# Reading an antibody interface on an S1 motif domain

The surface this antibody covers runs across strands, loops and a short helical stretch, with exposed aromatic rings beside positively charged arginines. It belongs to an S1 motif domain-containing protein from Pseudonocardia.

Target sequence: MSEPHRSTPEQAWQQFLTDQCGRAPIEGVVTSVVPFGAFVRLGGGVDGILHISEWAREPQPGEIVTVRIIALDLTRRRVGLTTA

Starting antibody Fv: VH: EVQLVESGGGLVQPGRSLRLSCTASGFTFSDYSMSWVRQAPGKGLEWVAEIRNKKKGYHTEYAESVKGRFTISRDDSKSIVYLQMNSLRTEDTALYYCTRVDYGSGLSIDFNQGAMDVWGKGTTVTVSS VL: DIQMTQSPSSVSASVGDRVTITCRASQSIDDALNWYQQKPGKAPKLLIYAADRLESGVPSRFSGSGSGTDFTLTISSLQPEDFASYFCQQGWSYPVTFGGGTKVEME

Folding the sequences together gives this model.
Amino acid sequence: MSEPHRSTPEQAWQQFLTDQCGRAPIEGVVTSVVPFGAFVRLGGGVDGILHISEWAREPQPGEIVTVRIIALDLTRRRVGLTTA
Amino acid sequence: EVQLVESGGGLVQPGRSLRLSCTASGFTFSDYSMSWVRQAPGKGLEWVAEIRNKKKGYHTEYAESVKGRFTISRDDSKSIVYLQMNSLRTEDTALYYCTRVDYGSGLSIDFNQGAMDVWGKGTTVTVSS
Amino acid sequence: DIQMTQSPSSVSASVGDRVTITCRASQSIDDALNWYQQKPGKAPKLLIYAADRLESGVPSRFSGSGSGTDFTLTISSLQPEDFASYFCQQGWSYPVTFGGGTKVEME
């Protein structure tokens, strides 16, 4: 990183988008499971949601999952995920 | 037009049973989760039970106050959701609403989070000696 | 269980007023918060889902904000048809829970 300080949240989000163009599979950690899906930490301060319709088996908190980005919420800096 | 129509309410004595029905029309019933929400006279809203769609195994959840006494079920071929209410108590007195629960899809940027986007008019259950 | 604390329980207001209703969750629910309007003798109607997303057909004078534990419904300029009760509801965990309601009445 050429910047003299740690990234701002906006800078981290922009870098995440740059790194993830092309919808390659990525790994994330399930942080919580709720009635509509699972929240997944993707790294770089980016969160995603794996919607309940996008899994065959309910993941567990702490589980590492391999996912692919299928939707973006630019306002919340959050991504919609499916299993890879 | 999307509609939910409840029926089966009435006046019953404590300890008795009732079965509520909710007939759905105007949408693909089998794609949606369904729930019951009740409202005692002059009071707020209380969630009672939910049943998921077939893809989610018809999973059910209940409020603690009704667990073991009430059973939610559905018949997708008839587009009907039921609430079997056993061992009724005076505190079960309420207007019972049938609701459609929208969880959205992962293909939408709208992460619908269990909003009840369609409500029936309700059916009244009165439990009194 | 997630307790939803809604305030105020009632508010007296005039047409044209800005009305703010708050809802607090006993633990973080992220943005899993929905708002409903209920007019006397009628079923509730969904206004806002996912904390700040307007349901189709809902006037833009309604807005929602917040995340985590603290949420707000705002009516920017109260209209005669807005005198009603308002309820929040969390979708984060079972059992599903509602706030106690806020009655908005004519001053």
């Amino acid at each position: 990183m050429s910047e003299p300080h740690r990234s701002t949240p906006e800078q981290a989000w922009q870098q995440f988008l740059t790194d993830q163009c092309g919808r390659a599979p990525i790994e994330g950690v399930v942080t919580s499971v709720v009635p509509f899906g699972a929240f997944v930490r993707l790294g770089g301060g980016v969160d995603g949601i794996l919607h309940i319709s996008e899994w065959a088996r309910e993941p567990q908190p702490g589980e590492i999952v391999t996912v692919r980005i299928i939707a973006l919420d630019l306002t919340r800096r959050r991504v919609g995920l499916t299993t890879a | 037009e999307v509609q939910l129509v409840e029926s089966g309410g009435g006046l019953v004595q404590p300890g008795r049973s009732l079965r509520l029905s909710c007939t759905a029309s105007g949408f693909t019933f089998s794609d949606y989760s369904m729930s019951w929400v009740r409202q005692a006279p002059g009071k707020g809203l209380e969630w009672v039970a939910e049943i998921r769609n077939k893809k989610k195994g018809y999973h059910t959840e209940y409020a603690e106050s009704v667990k073991g006494r009430f059973t939610i079920s559905r018949d997708d071929s008839k587009s009907i959701v039921y609430l079997q209410m056993n061992s009724l108590r005076t505190e079960d007195t309420a207007l019972y609403y049938c609701t459609r629960v929208d969880y959205g899809s992962g293909l939408s940027i709208d992460f619908n989070q269990g909003a009840m986007d369609v409500w029936g008019k309700g059916t009244t259950v009165t439990v009194s000696s | 269980d997630i307790q939803m604390t809604q305030s105020p329980s009632s508010v007296s207001a005039s047409v044209g007023d800005r009305v703010t209703i708050t809802c607090r969750a006993s633990q973080s629910i992220d943005d899993a918060l929905n708002w409903y309007q209920q007019k006397p003798g009628k079923a509730p109607k969904l206004l806002i889902y996912a904390a700040d997303r307007l349901e189709s057909g809902v006037p833009s004078r309604f807005s929602g904000s917040g995340s985590g534990t603290d949420f707000t419904l705002t009516i920017s300029s109260l209209q005669p048809e807005d005198f009603a009760s308002y309820f929040c509801q969390q979708g984060w965990s079972y059992p599903v829970t509602f706030g106690g309601g806020t009655k908005v009445e004519m001053e």

Binder residues carry HC for heavy chain or LC for light chain, numbered sequentially along each; residues without a chain label are the target's. Every structure here, and every gain, loss or tie, is a computational estimate rather than a measurement. Each mutant is built from the best design so far, the incumbent, and replaces it only by doing better.

## 1. LC Ala51Leu

LC Ala51, in CDR-L2, just grazes target Arg76. Would a leucine here beat the starting design?

Prediction: Probably not; they would be even. Leucine also only grazes Arg76, so its extra bulk seems to go unused.

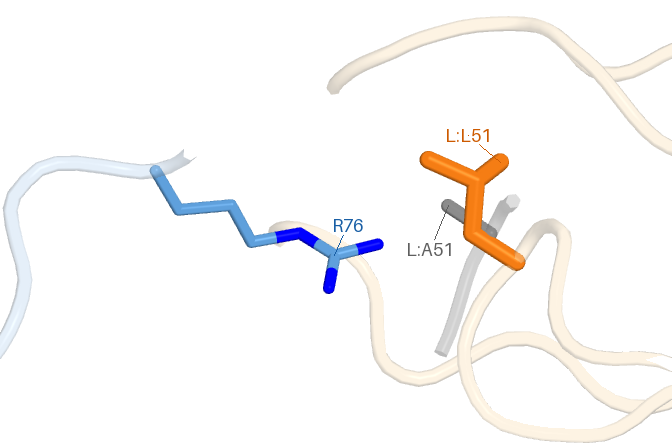
LC Ala51Leu beside target Arg76, with the old side chain gray, the new one orange and the target blue. Throughout, dashed lines are the polar contacts of just the one model drawn; the description keeps to bonds found in a majority of the models.

## 2. HC Gln113Pro

HC Gln113, in CDR-H3, rests against target Phe36. Will proline let the binder engage more strongly?

Prediction: Yes, more strongly, and this becomes the incumbent. Proline meets the same ring, so the contacts leave the gain unexplained.

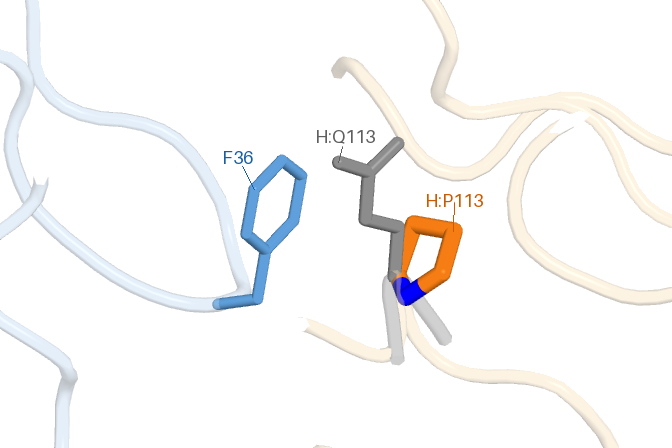
HC Gln113Pro beside target Phe36.

## 3. HC Ile109Ser

HC Ile109, in CDR-H3, lies against target Ala71 and Leu72. With serine there, would the binder lose grip?

Prediction: No, its grip stays about the same. Serine makes no steady contact, and HC Gly104 and HC Gly106 lose backbone hydrogen bonds to His51. New packing elsewhere, including HC Phe111 against Phe36, may compensate. The incumbent keeps isoleucine.

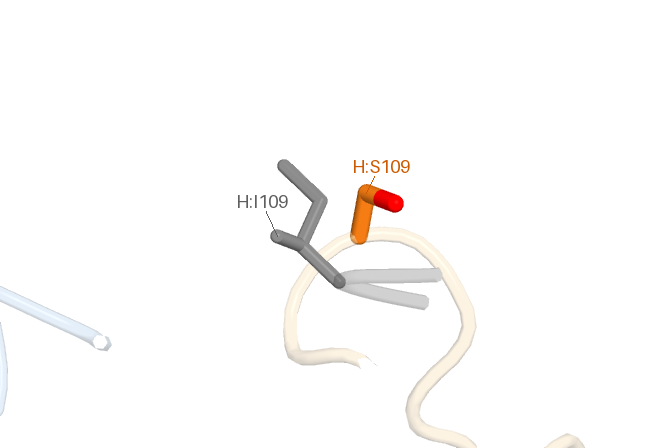
HC Ile109Ser, with the old binder laid onto the new pose.

## 4. HC Pro113Met

HC Pro113 sits against target Phe36. What is the verdict on methionine: tighter, looser or the same?

Prediction: Looser. Methionine still reaches Phe36, but HC Phe111 parts from Gly80, which suggests a small, unhelpful shift in the loop.

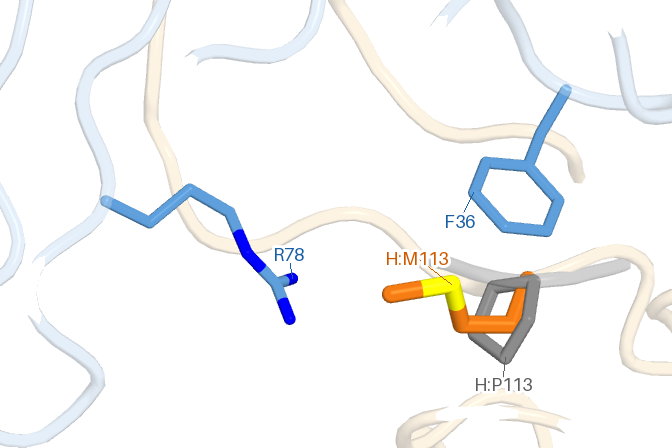
HC Pro113Met with target Phe36 and Arg78.

## 5. HC Pro113Leu, LC Asp30Leu and LC Asp31Glu

HC Pro113 touches Phe36. In CDR-L1, LC Asp30 forms a salt bridge with Arg78, and LC Asp31 with Arg76 and Arg78. True or false: this mutant binds less tightly than the incumbent?

Prediction: True. HC Leu113 and LC Glu31 keep the old contacts, while LC Leu30 trades the salt bridge for packing against Phe39. LC Arg53 also loses its bridge to Asp73. Poorer charge pairing may contribute, though no single mutation can be blamed.

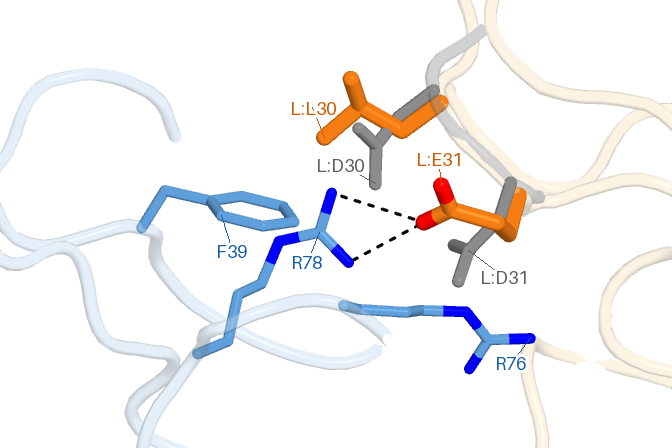
LC Asp31Glu and LC Asp30Leu with target Phe39, Arg76 and Arg78.

## 6. HC Ile109Ser, HC Asn112Lys and LC Gly91Thr

HC Ile109 contacts Ala71 and Leu72. HC Asn112, in CDR-H3, brushes Phe36, and LC Gly91, in CDR-L3, brushes Pro35 and Phe36. Which bin fits: stronger binder, weaker binder or no change?

Prediction: Stronger binder, and all three mutations carry forward. The new side chains touch the target lightly at most. Around them, HC Tyr103 gains Ile52, HC Phe111 gains Phe36, and HC Ser108 hydrogen-bonds to the Leu72 backbone, although the CDR-H3 glycines release His51. Serine alone ties, so the benefit probably needs at least one of its companions.

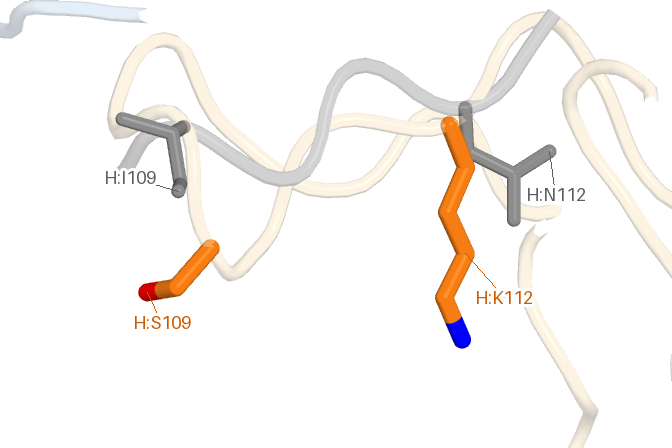
HC Ile109Ser and HC Asn112Lys, with the old binder laid onto the new pose.

## 7. HC Tyr103Trp

HC Tyr103, in CDR-H3, nestles against Pro35, Phe36 and Ile52, and its backbone hydrogen-bonds to His51. Would tryptophan beat the incumbent?

Prediction: Probably not; it would fall short. Tryptophan keeps those contacts except Ile52, while HC Phe111 leaves His51 and HC Lys56 loses a hydrogen bond to the Trp55 backbone. The larger ring may unsettle its neighbours.

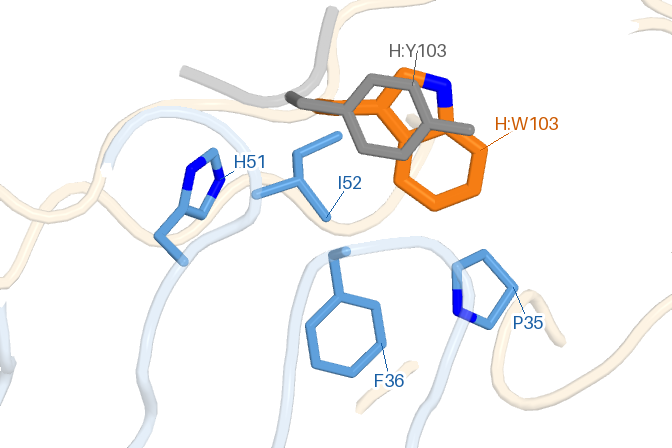
HC Tyr103Trp with target Pro35, Phe36, His51 and Ile52.

## 8. LC Thr91Phe

LC Thr91 only skims target Pro35 and Phe36. Will phenylalanine let the binder engage more strongly?

Prediction: No, less strongly. The ring settles against Pro35, but neighbouring LC Trp92 loses Phe36. Bulk here plausibly makes one contact at another's expense.

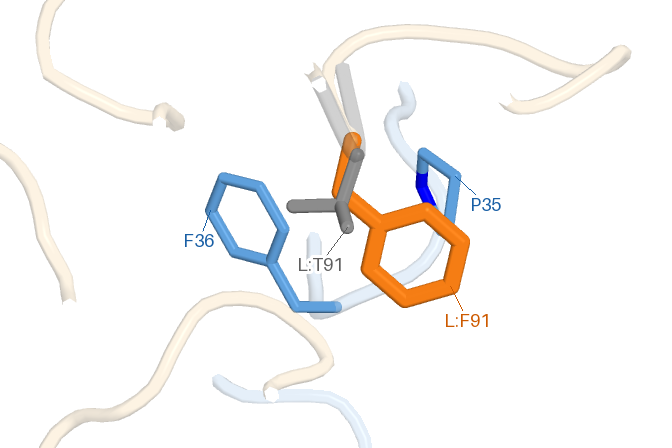
LC Thr91Phe with target Pro35 and Phe36.

## 9. HC Pro113Arg

HC Pro113 still leans on target Phe36. With arginine in its place, would the binder lose grip?

Prediction: No, its grip would tighten, and arginine joins the incumbent. It retains Phe36, though its positive charge sits near Arg76 and Arg78. The HC Gly106 backbone now hydrogen-bonds to His51 and Ser53, and HC Ser109 takes over the Leu72 backbone bond from HC Ser108. A better seated loop may outweigh the repulsion.

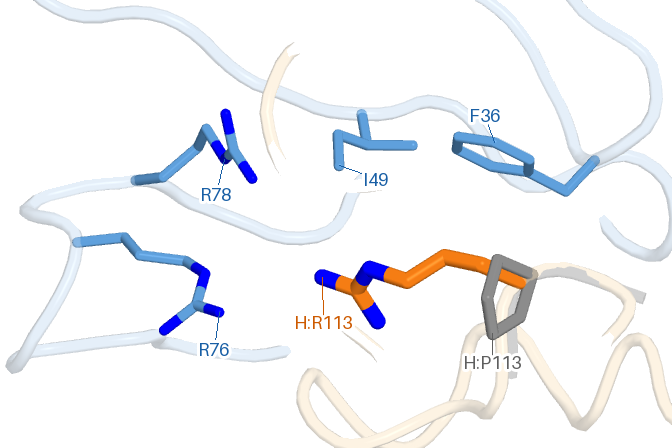
HC Pro113Arg with target Phe36, Ile49, Arg76 and Arg78.

## 10. HC Arg52Ile, HC Leu107Val and HC Phe111Ile

HC Arg52, in CDR-H2, hydrogen-bonds to the Pro35 backbone. In CDR-H3, HC Leu107 skims Glu54, Ile70 and Ala71, while HC Phe111 presses against Phe36, Ile49 and His51. Tighter, looser or the same?

Prediction: Looser. HC Val107 keeps the light contacts, but HC Ile52 has no side-chain donor for the hydrogen bond, and HC Ile111 reaches only His51. Either loss could matter, and new hydrogen bonds from HC Lys55 and HC Lys56 apparently cannot compensate.

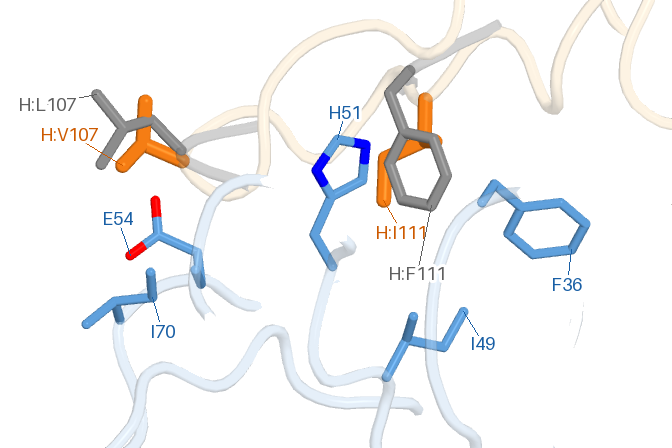
HC Phe111Ile and HC Leu107Val with target Phe36, Ile49, His51, Glu54 and Ile70.

## 11. HC Tyr103Phe

HC Tyr103 now lies against Pro35 and Phe36, its backbone bonded to His51. True or false: phenylalanine makes binding less tight?

Prediction: False; binding is roughly equal. The contacts all survive, suggesting that the ring does the work and the hydroxyl adds little. Tyrosine stays.

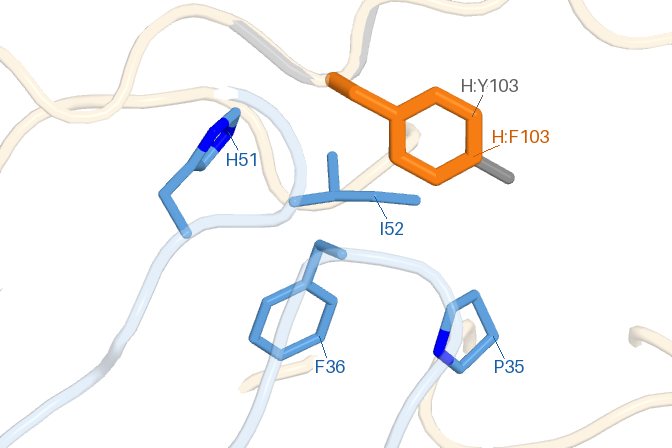
HC Tyr103Phe with target Pro35, Phe36, His51 and Ile52.

## 12. HC Lys56Phe, LC Asp31Trp and LC Thr91Asp

HC Lys56, in CDR-H2, touches Ile52 and hydrogen-bonds to its backbone. LC Asp31 pairs with Arg76 and Arg78, and LC Thr91 grazes Pro35 and Phe36. Stronger binder, weaker binder or no change?

Prediction: A far weaker binder. HC Phe56 meets Ile52 and Ser53 without the hydrogen bond, and LC Trp31 meets the arginines without salt bridges. LC Asp91 puts a charge beside nonpolar Pro35 and Phe36. Each is a plausible cost, but their shares cannot be separated.

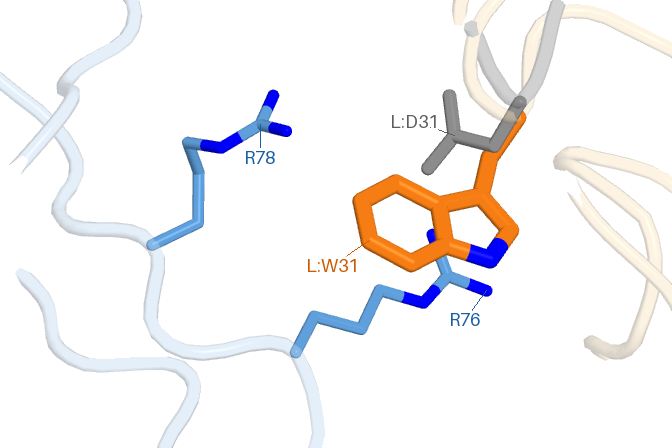
LC Asp31Trp with target Arg76 and Arg78.

## 13. LC Asp31Glu

LC Asp31 lies against Arg76 and forms salt bridges with it and Arg78. Would glutamate, as the only mutation, beat the incumbent?

Prediction: Probably not; it would fall short. The bridges persist, but HC Gly106 loses its bond to Ser53 and LC Trp92 leaves Ser32. Accommodating the longer acid may nudge the rest of the interface.

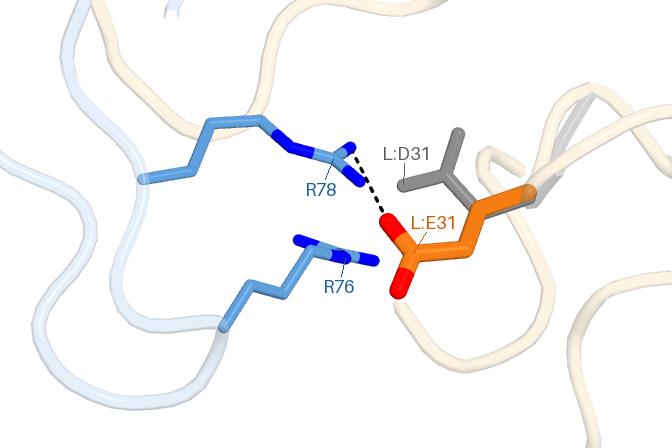
LC Asp31Glu with target Arg76 and Arg78.

## 14. LC Thr91Ala

LC Thr91 makes only glancing contact with Pro35 and Phe36. Will alanine let the binder engage more strongly?

Prediction: No, about as strongly, so threonine stays. Alanine grazes the same residues. Set beside phenylalanine, this suggests that compactness matters more here than the hydroxyl.

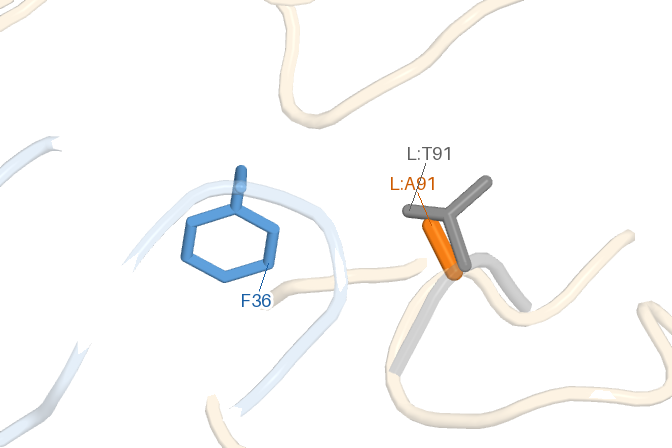
LC Thr91Ala beside target Phe36.

## 15. LC Asp31Tyr, LC Asp52Leu and LC Trp92Glu

LC Asp31 pairs with Arg76 and Arg78, and LC Asp52, in CDR-L2, with Arg76. LC Trp92, in CDR-L3, covers Ser32, Val34 and Phe39. Would this mutant lose grip?

Prediction: Yes, its grip would loosen. LC Tyr31 rests on Arg76 and LC Leu52 brushes it, neither with a salt bridge, while LC Glu92 retains only Val34. HC Asp110 picks up a bridge to Arg76, but the combined loss of charge pairing and aromatic cover probably outweighs it.

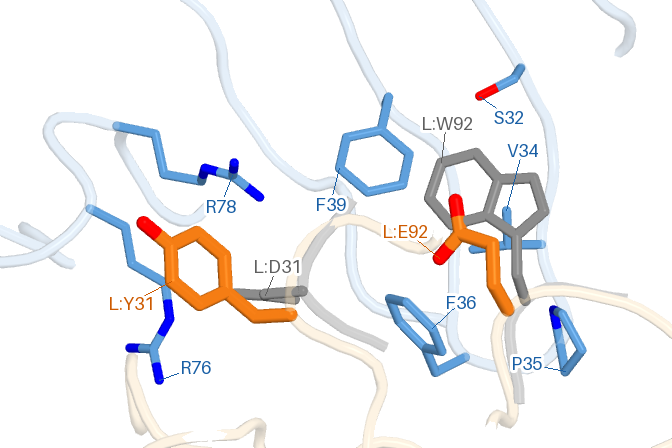
LC Trp92Glu and LC Asp31Tyr with target residues including Ser32, Val34, Phe39, Arg76 and Arg78.

## 16. HC Gly104Ser

HC Gly104, in CDR-H3, scarcely reaches target His51. What is the verdict on serine: tighter, looser or the same?

Prediction: Far looser. Serine itself still only grazes His51, but HC Gly106 loses its bonds to His51 and Ser53, and HC Ser109 switches its hydrogen bond from Leu72 to Asp73. Glycine permits backbone angles that other residues resist, and this loop may need them.

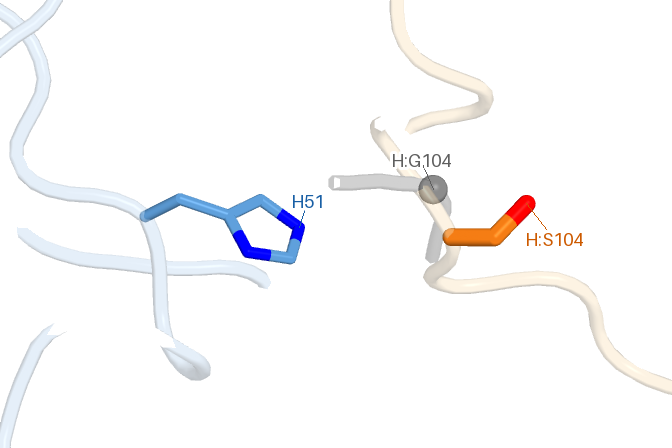
HC Gly104Ser beside target His51.

## 17. HC Gly106Tyr, LC Ala32Ser and LC Tyr94Phe

The HC Gly106 backbone bonds to His51 and Ser53. LC Ala32, in CDR-L1, touches Phe36, and LC Tyr94, in CDR-L3, touches Pro35. True or false: this mutant binds less tightly?

Prediction: True, and by a wide margin. LC Ser32 and LC Phe94 keep their contacts, whereas HC Tyr106 gives up the hydrogen bonds and lies against Ala71 and Gly80. The lost glycine is the likeliest cause, though it is not tested alone.

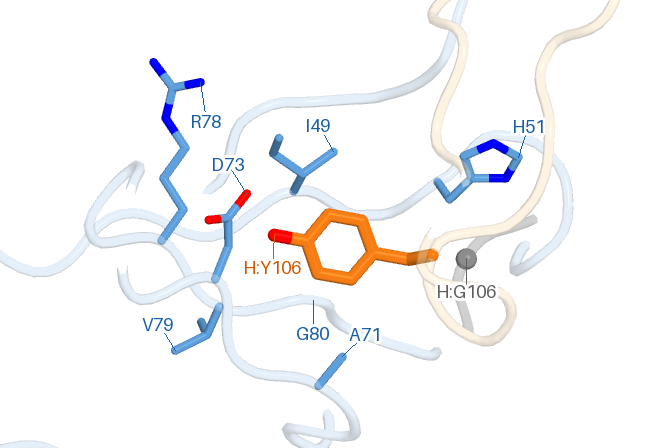
HC Gly106Tyr with target residues including His51, Ala71 and Gly80.

## 18. HC Ser108Thr

HC Ser108, in CDR-H3, has no lasting target contact in the incumbent. Where does threonine belong: stronger binder, weaker binder or no change?

Prediction: No change, and serine stays. Threonine just brushes Ala71, apparently too lightly to matter.

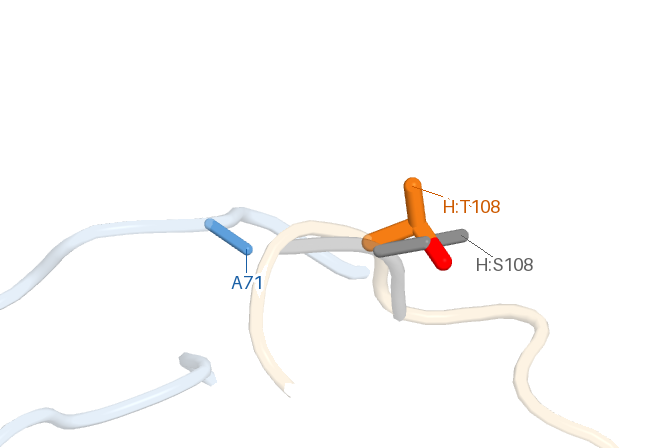
HC Ser108Thr beside target Ala71.

## What this target wants from a binder

The best design is mutant 9, predicted to bind far better than the start. Relative to that start, it carries HC Ile109Ser, HC Asn112Lys, HC Gln113Arg and LC Gly91Thr.

Final sequence: VH: EVQLVESGGGLVQPGRSLRLSCTASGFTFSDYSMSWVRQAPGKGLEWVAEIRNKKKGYHTEYAESVKGRFTISRDDSKSIVYLQMNSLRTEDTALYYCTRVDYGSGLSSDFKRGAMDVWGKGTTVTVSS VL: DIQMTQSPSSVSASVGDRVTITCRASQSIDDALNWYQQKPGKAPKLLIYAADRLESGVPSRFSGSGSGTDFTLTISSLQPEDFASYFCQQTWSYPVTFGGGTKVEME

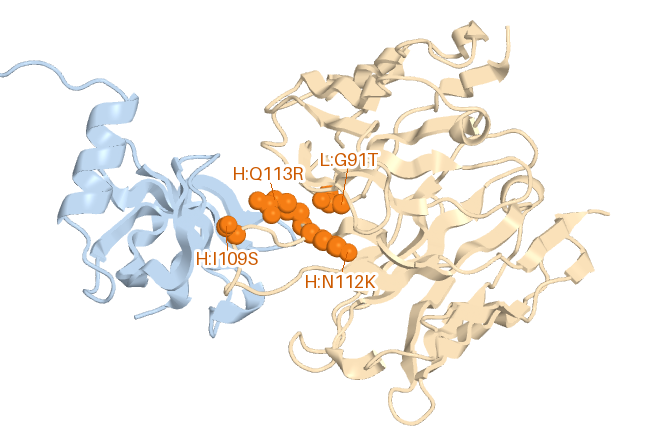
The whole final complex, with the target pale blue, the binder pale orange and side chains that differ from the start as orange spheres.

Over the nonpolar patch around target Pro35, Phe36 and Phe39, the predictions favor fitted aromatic rings: tyrosine or phenylalanine at HC 103, rather than tryptophan, alongside HC Phe111 and LC Trp92. At its edge, LC 91 does better with compact threonine or alanine than with phenylalanine.

Facing target Arg76 and Arg78, they favor acids at LC 30, LC 31 and LC 52, with aspartate preferred over glutamate at LC 31. HC Arg52 and HC Lys56 supply hydrogen bonds to the target backbone. The case for these two, and for HC Phe111, LC Trp92, LC Asp30 and LC Asp52, rests on modelled contacts and combined mutations, so it is less certain.

In CDR-H3, the predictions favor glycine at HC 104, and probably at HC 106, letting the backbone approach target His51 and Ser53. Arginine is the best residue tried at HC 113, despite the like charges nearby. The changes to avoid are adding side chains at those glycines, crowding the nonpolar patch, and trading salt bridges or hydrogen bonds for hydrophobic bulk.